# Reading a minibinder interface, side chain by side chain

A phenylalanine in a loop, just after a proline, is the landmark of this site on a DUF7352 domain-containing protein from Gammaproteobacteria. Nothing here is measured in a lab: structures and outcomes alike are computer predictions.

Target: MKTIHKFRIEADRKPTTLRLKEGFRVVRCEYLIAEKGVYLWVEQSLKVVIPTVERQFMMAYSGDPVPDDFHYLDTALDPFGPEAYHVFEVPAQGSTAQVPVNAGIDLALPAKSRFVPLGTN

Starting 90-residue minibinder: SLLRELRRMSDDEIEDLVDRHVDAALRANARGENDAFTNEELERFRQSVRSVFGGGPGYGMENASPRRRREFKRRMRERIAAFIEVLEAQ

A model of the two together, with the target as the first chain:
């Protein structure tokens, strides 16, 4: 079983850190008029056995320089101004040297574990 | 549903619909009857809709592909529906 949760992202050009289930998928980014803020919808597994990882997301205005290895996800249109917010996923830091015996099943990198509540509002 | 009706409307019809709702909300603000949006927010929303559907330069539309323009219009329709729902909840 899986679900989609929404998470607020700050428009301050600093990375937002989320704790997400491994194998998560970003579905959409939108400006919510009622909340007057930018939100990210993320598809996640409901299985307790699936571990969480820390992932970072950043907004950039049109024309802002962004490192080549950041992954574009979506653009949120601010309906109260001409601004478009382009949302990127920051690449996961570090590599873990996995023993070759971990064939395919353990594709998720171990994240530095921190309890960060998943947003549901 | 309102979103389904918005998908069938022409660009001009959408601008007219938004103009009517913004004008009504501005009048409600003048009477102290609406707290959802300030007058500045209402006018900015009107201008954003005109930029997207009226062919204005906002949101980088002048360089956008036809496919990206259609997607922006589709996403703005969703925002218009949400805007009207917030106003009607007042």
């Amino acid at each position: 079983m899986k679900t989609i949760h929404k998470f607020r992202i700050e428009a301050d050009r600093k990375p937002t850190t989320l704790r997400l289930k491994e194998g998560f998928r970003v579905v959409r980014c939108e400006y919510l008029i009622a909340e007057k803020g930018v939100y990210l919808w993320v598809e996640q597994s409901l299985k307790v056995v699936i571990p969480t990882v820390e992932r970072q997301f950043m907004m950039a205005y049109s024309g802002d320089p962004v490192p080549d290895d950041f992954h574009y996800l979506d653009t949120a249109l601010d309906p109260f101004g001409p601004e478009a917010y382009h949302v990127f996923e920051v690449p996961a830091q570090g590599s873990t040297a996995q023993v070759p015996v971990n064939a395919g099943i353990d594709l998720a990198l171990p994240a530095k574990s921190r309890f960060v509540p998943l947003g549901t509002n | 549903s309102l979103l389904r009706e918005l998908r069938r409307m022409s660009d001009d019809e959408i601008e007219d619909l938004v103009d009517r709702h913004v004008d009504a909300a501005l009048r409600a603000n003048a009477r102290g009857e609406n707290d959802a949006f300030t007058n500045e927010e209402l006018e900015r929303f009107r201008q954003s809709v005109r930029s997207v559907f009226g062919g204005g330069p906002g949101y980088g539309m002048e360089n956008a592909s036809p496919r990206r323009r259609r997607e922006f219009k589709r996403r703005m329709r969703e925002r218009i529906a949400a805007f009207i729902e917030v106003l009607e909840a007042q």

Each mutant carries one replacement in the binder and is compared with the parent sequence, the best design up to that point. The parent changes only where stated.

## 1. Ser48Met

Ser48, in helix 3, rests on target Pro79 and hydrogen-bonds to its backbone. Does Ser48Met gain or lose affinity?

Result: It loses predicted affinity, and no reliable pose emerges. Methionine lacks the hydroxyl and may be too long to sit against this loop.

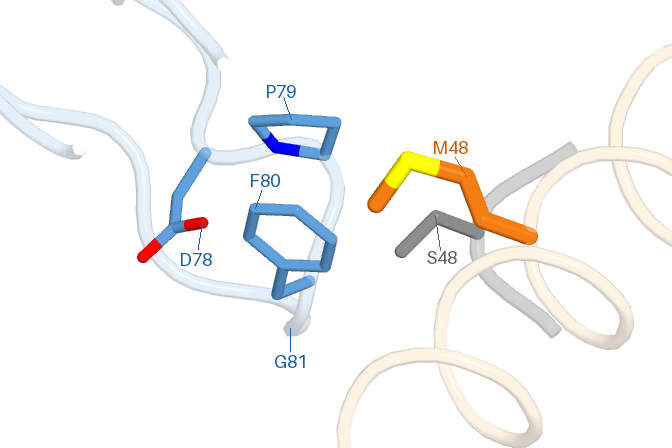
Ser48Met near target Pro79 and Phe80, with the old side chain gray, the new one orange and target residues blue. Throughout, dashed lines are the polar contacts of just the one model drawn; the discussion ignores those that don't recur across predictions.

## 2. Phe45Tyr

Phe45, in helix 3, packs against target Ile33, Pro79 and Phe80. Does Phe45Tyr favour binding or disfavour it?

Result: Neither, the prediction suggests. Tyrosine keeps the same partners despite small contact changes elsewhere, so the ring is probably what matters.

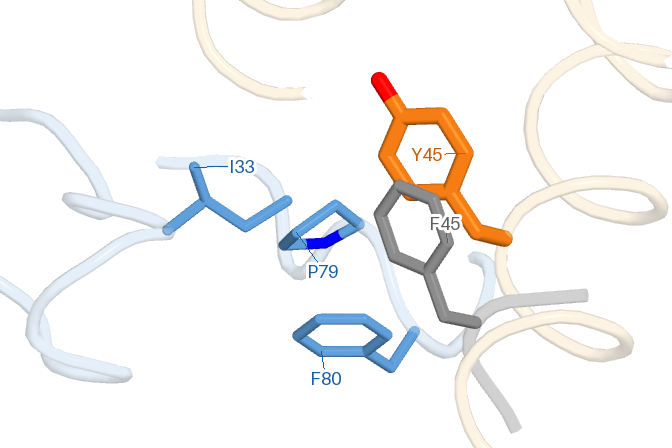
Phe45Tyr with target Ile33, Pro79 and Phe80.

## 3. Phe72Tyr

Phe72, in helix 4, lies against target Leu77. What happens to binding with Phe72Tyr?

Result: Predicted binding increases, and this mutant becomes the parent sequence. The ring still meets Leu77 and the binder shifts position, but the contacts do not explain the gain.

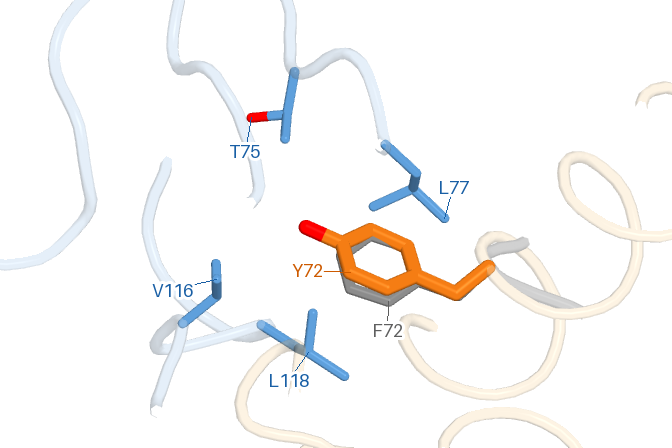
Phe72Tyr near target Thr75 and Leu77, with the old binder laid onto the new pose.

## 4. Gly60Asn

Gly60, in a loop, has no lasting target contact. Might Gly60Asn bind more poorly, similarly or better?

Result: Much poorer binding is expected, with no dependable pose. The loop may need a backbone shape that glycine adopts most easily.

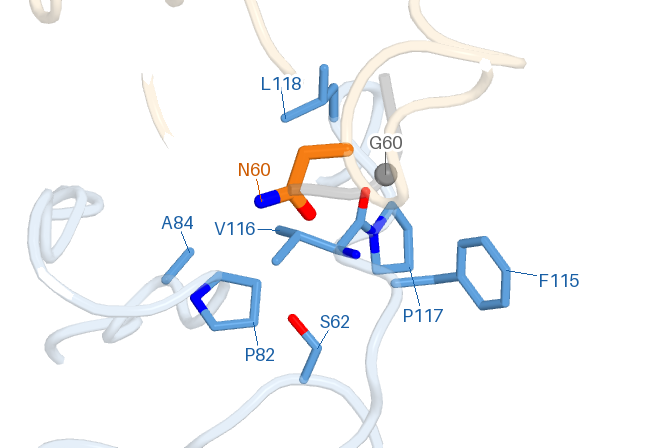
Gly60Asn laid onto the earlier pose, near target Pro82, Ala84 and Val116.

## 5. Glu41Asp

Glu41, in helix 3, forms a salt bridge with target Lys36 and leans on target Phe80. Does Glu41Asp gain or lose affinity?

Result: It loses a great deal of predicted affinity. Both contacts survive, but the pose moves. Perhaps the shorter acid reaches Lys36 only by pulling the binder out of place.

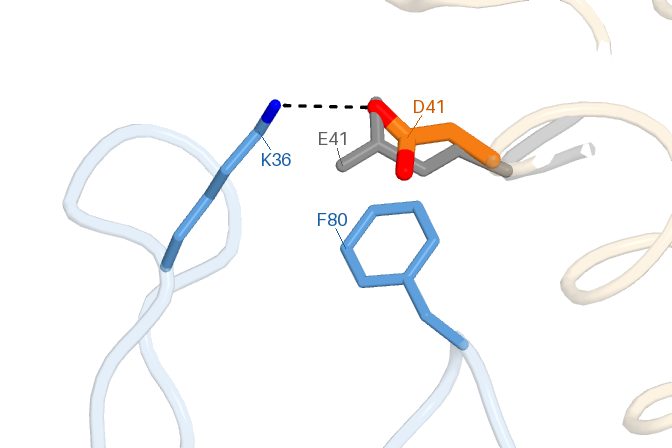
Glu41Asp with target Lys36 and Phe80.

## 6. Arg44Tyr

Arg44, in helix 3, packs against target Phe80. Is Arg44Tyr favourable for binding or unfavourable?

Result: Unfavourable, by prediction. Tyrosine touches target Phe80, Gly81 and Pro82, but the pose shifts. Binder Tyr59 gains contact with target Pro79 while losing its packing on Pro82 and Glu83 and its bond to the Asp78 backbone. That exchange probably costs more than the new ring earns.

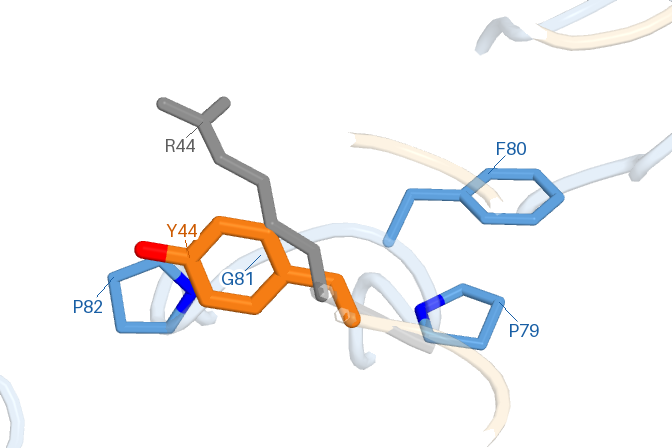
Arg44Tyr with target Phe80, Gly81 and Pro82.

## 7. Tyr72His

Tyr72, in helix 4, rests on target Leu77. Suppose Tyr72His is introduced: what happens to binding?

Result: Predicted binding falls sharply, and the pose becomes uncertain. The smaller, more polar ring probably covers leucine less well than tyrosine or phenylalanine does.

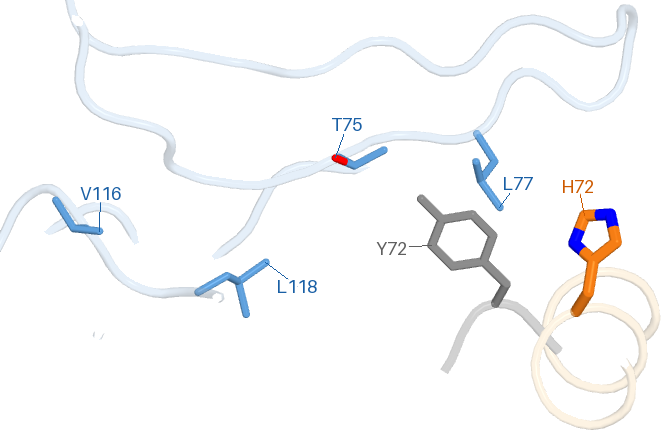
Tyr72His near target Thr75 and Leu77.

## 8. Tyr59Arg

Loop residue Tyr59 packs against target Leu77, Pro82 and Glu83, and hydrogen-bonds to the backbone of Asp78, Gly81 and Pro82. Should Tyr59Arg bind better, similarly or more poorly?

Result: It should bind far more poorly, and no convincing pose is predicted. A flexible, charged chain seems unable to replace a flat ring tipped with a hydroxyl.

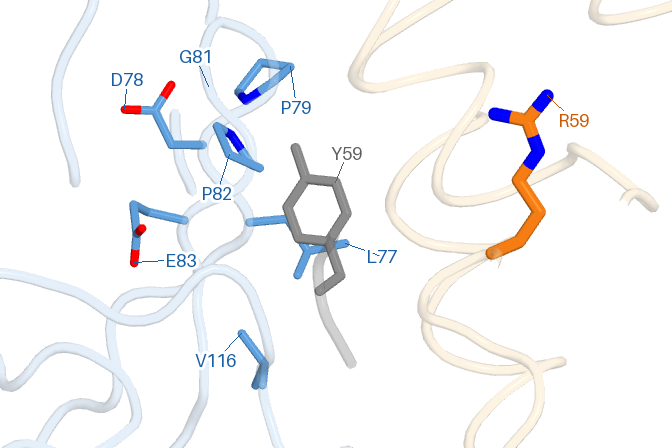
Tyr59Arg laid onto the earlier pose, near target Leu77, Asp78, Gly81 and Pro82.

## 9. Phe83His

Phe83, in helix 4, only grazes target Ile33. Is affinity gained or lost with Phe83His?

Result: Much predicted affinity is lost, along with any reliable pose. So slight a contact hardly explains this; the phenylalanine may support the binder's own core.

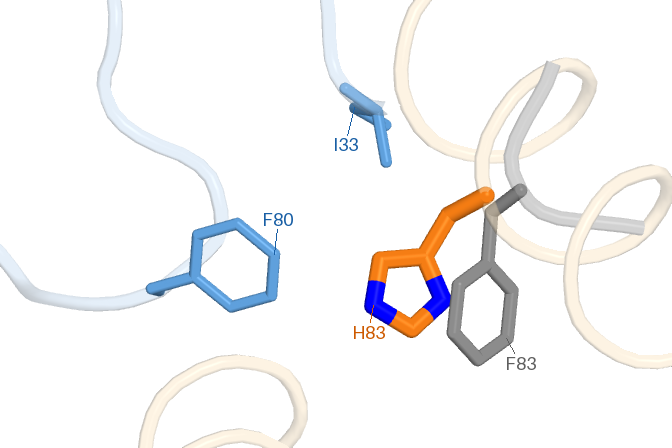
Phe83His near target Ile33 and Phe80.

## 10. Gly60Tyr

Gly60 follows Tyr59 in the binder's loop and makes no steady target contact. Does Gly60Tyr favour binding or disfavour it?

Result: It strongly disfavours predicted binding, leaving the pose unresolved. Asparagine and tyrosine fare alike, which suggests a need for glycine's flexibility or small size.

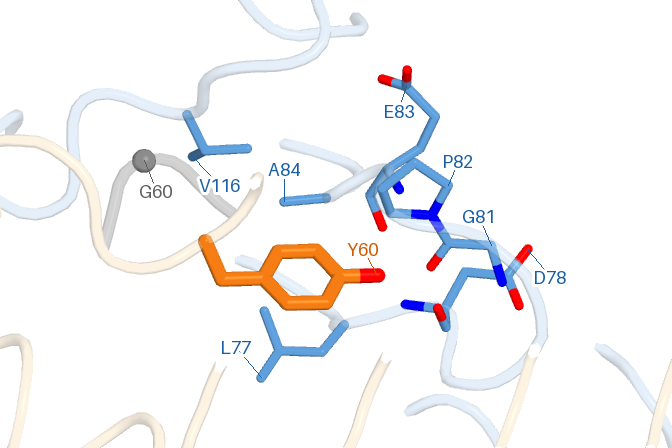
Gly60Tyr laid onto the earlier pose, near target Pro82, Glu83 and Ala84.

## 11. Arg68Thr

Arg68, in helix 4, has no regular partner on the target. What does Arg68Thr do to binding?

Result: Predicted binding stays about level. Threonine merely brushes target Leu118, and the arginine's charge appears dispensable.

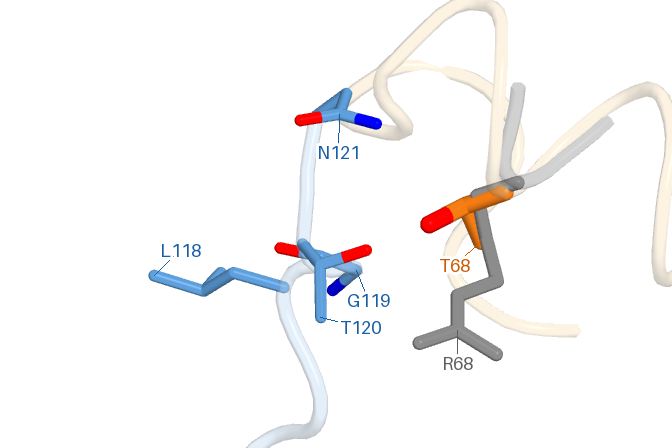
Arg68Thr near target Leu118 and Gly119.

## 12. Arg68Phe

The parent sequence retains Arg68, without steady target contact. Might Arg68Phe bind more poorly, similarly or better?

Result: Far poorer binding is expected, with no trustworthy pose. The contacts offer no explanation. Since arginine and threonine both serve, a bulky hydrophobic ring may be the difficulty.

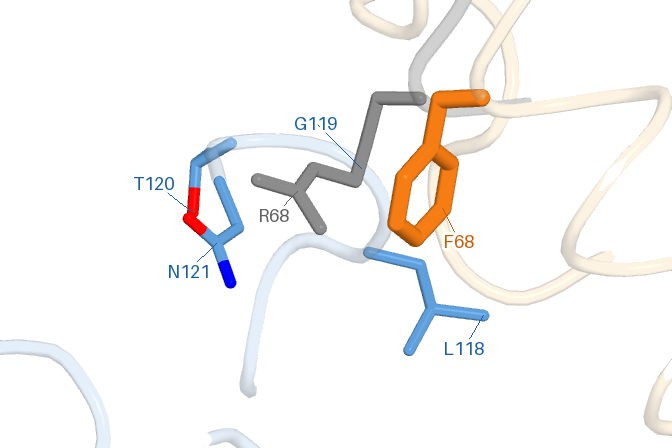
Arg68Phe near target Leu118 and Gly119.

## 13. Glu78Pro

Glu78, in helix 4, forms a salt bridge with target Arg28 and lies near the like charge of target Glu30. Does Glu78Pro gain or lose affinity?

Result: It loses predicted affinity heavily, and no firm pose remains. Proline removes the acid and, lacking a backbone NH, probably disrupts the helix too.

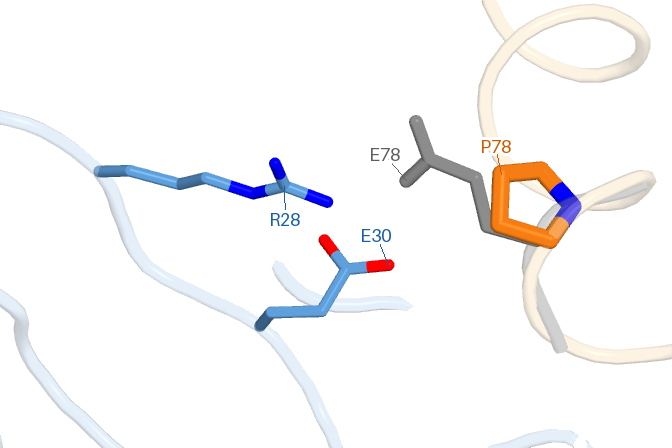
Glu78Pro with target Arg28 and Glu30.

## 14. Tyr59Val

Tyr59 lies along the target from Leu77 to Glu83, packing and hydrogen-bonding to backbone. Does Tyr59Val help binding or hinder it?

Result: It greatly hinders predicted binding, and the pose is uncertain. Valine is hydrophobic but short. Together with the arginine mutant, this points to a need for tyrosine's combination of reach, ring and hydroxyl.

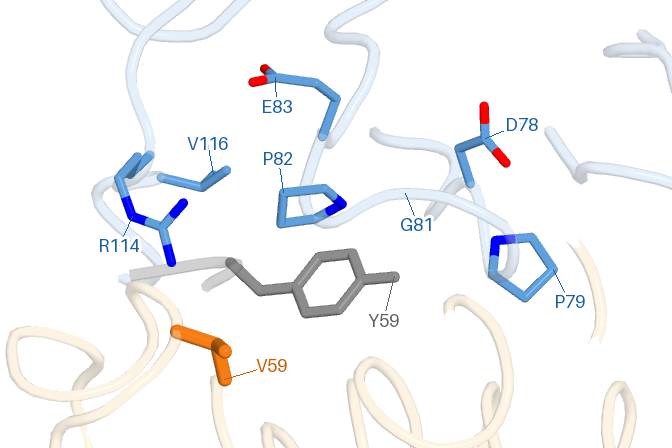
Tyr59Val laid onto the earlier pose, near target Asp78, Gly81, Pro82 and Glu83.

## 15. Ala82Gln

Ala82, in helix 4, touches target Ile33. What happens to binding with Ala82Gln?

Result: Predicted binding increases, and this mutant becomes the parent sequence. Glutamine keeps the packing and adds a hydrogen bond to the Ile33 backbone, plausibly satisfying a polar group that alanine cannot.

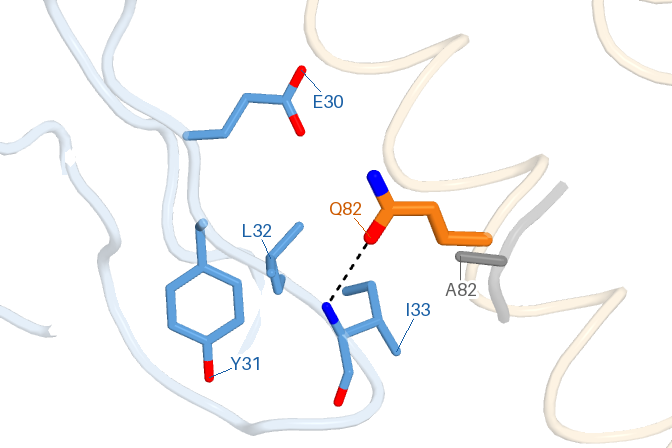
Ala82Gln with target Tyr31, Leu32 and Ile33.

## 16. Phe37Gln

Loop residue Phe37 packs against target Ile33, Lys36 and Phe80. Should Phe37Gln bind better, similarly or more poorly?

Result: Much poorer binding is expected. Glutamine only skims Phe80, and the backbone of binder Ala36 loses its hydrogen bond to target Lys36, although binder Arg79 now touches target Pro79. The ring probably both fills a hydrophobic patch and steadies its loop.

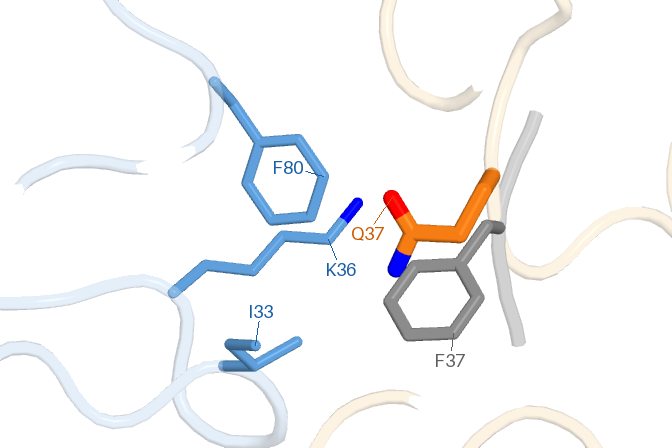
Phe37Gln with target Ile33, Lys36 and Phe80.

## 17. Arg79Leu

Binder Arg79, in helix 4, forms a salt bridge with target Glu30, hydrogen-bonds to the Tyr31 backbone and touches Ile33. Does Arg79Leu gain or lose affinity?

Result: It gains predicted affinity and becomes the parent sequence. Leucine nestles among target Tyr31, Ile33, Leu77 and Pro79, while binder Gln82 takes over the bond to the Tyr31 backbone and touches target Leu32. Filling this largely hydrophobic spot seems worth more than the salt bridge.

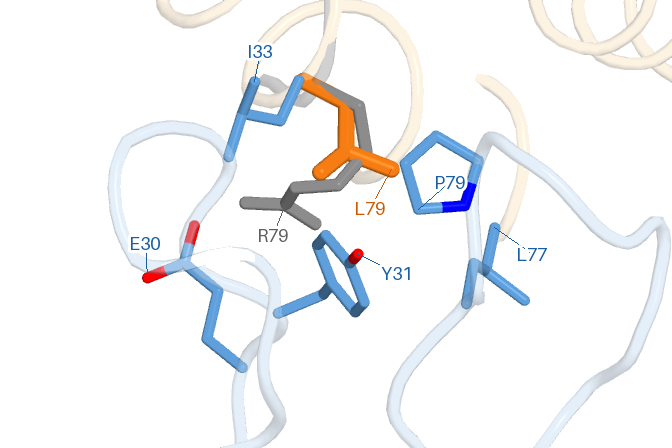
Arg79Leu with target Glu30, Tyr31, Ile33, Leu77 and Pro79.

## 18. Arg27Ala

Arg27, in helix 2, makes no lasting target contact. Does Arg27Ala favour binding or disfavour it?

Result: Neither, it seems; predicted binding is similar. Alanine also stays clear of the target, so the parent sequence stands.

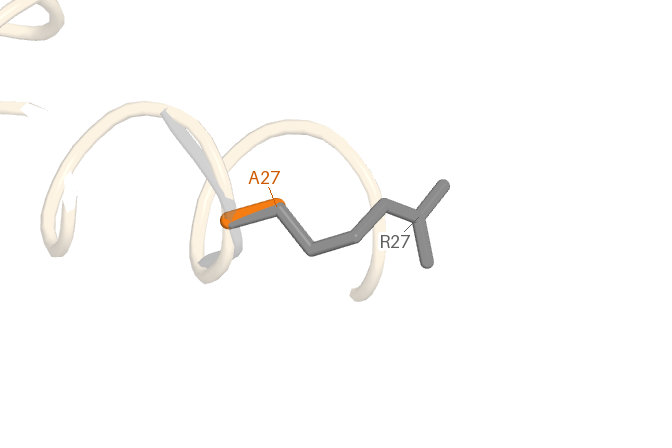
Arg27Ala, with no target residue close enough to draw.

## What this target wants from a binder

The best design combines Phe72Tyr, Ala82Gln and Arg79Leu. It has a confidently modelled interface and is predicted to bind far better than the starting design.

Final sequence: SLLRELRRMSDDEIEDLVDRHVDAALRANARGENDAFTNEELERFRQSVRSVFGGGPGYGMENASPRRRREYKRRMRELIAQFIEVLEAQ

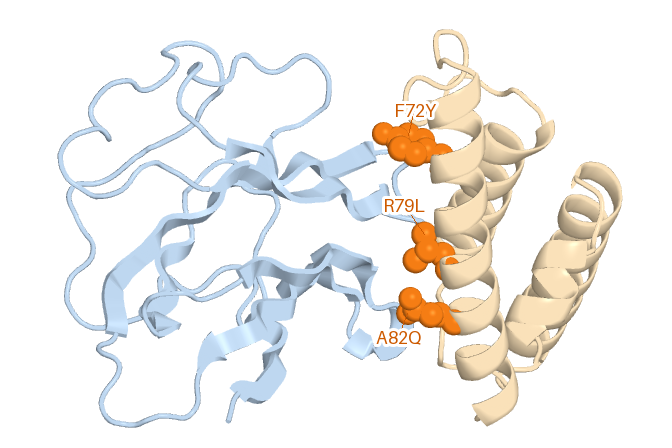
The final complex, with the target pale blue, the binder pale orange and the replaced side chains as orange spheres.

The predictions favour hydrophobic cover over target Ile33, Leu77, Pro79 and Phe80. In the binder, that means Phe37, phenylalanine or tyrosine at 45, Tyr72 and Leu79, with Tyr59 stretching along the target's loop.

Around this patch, they favour polar side chains of the proper length. Binder Glu41 reaches target Lys36, while Ser48 and Arg44 bond to the backbone of the Pro79 to Gly81 stretch. Binder Gln82 bonds to target Glu30 and the backbone of Tyr31 and Ile33.

They disfavour giving up the binder's rings at 37 and 59, shortening Glu41, or introducing methionine at 48, tyrosine at 44, histidine at 72 or proline at 78. Little contact does not mean freedom: Gly60 and Phe83 are best kept, and position 68 accepts threonine but not phenylalanine.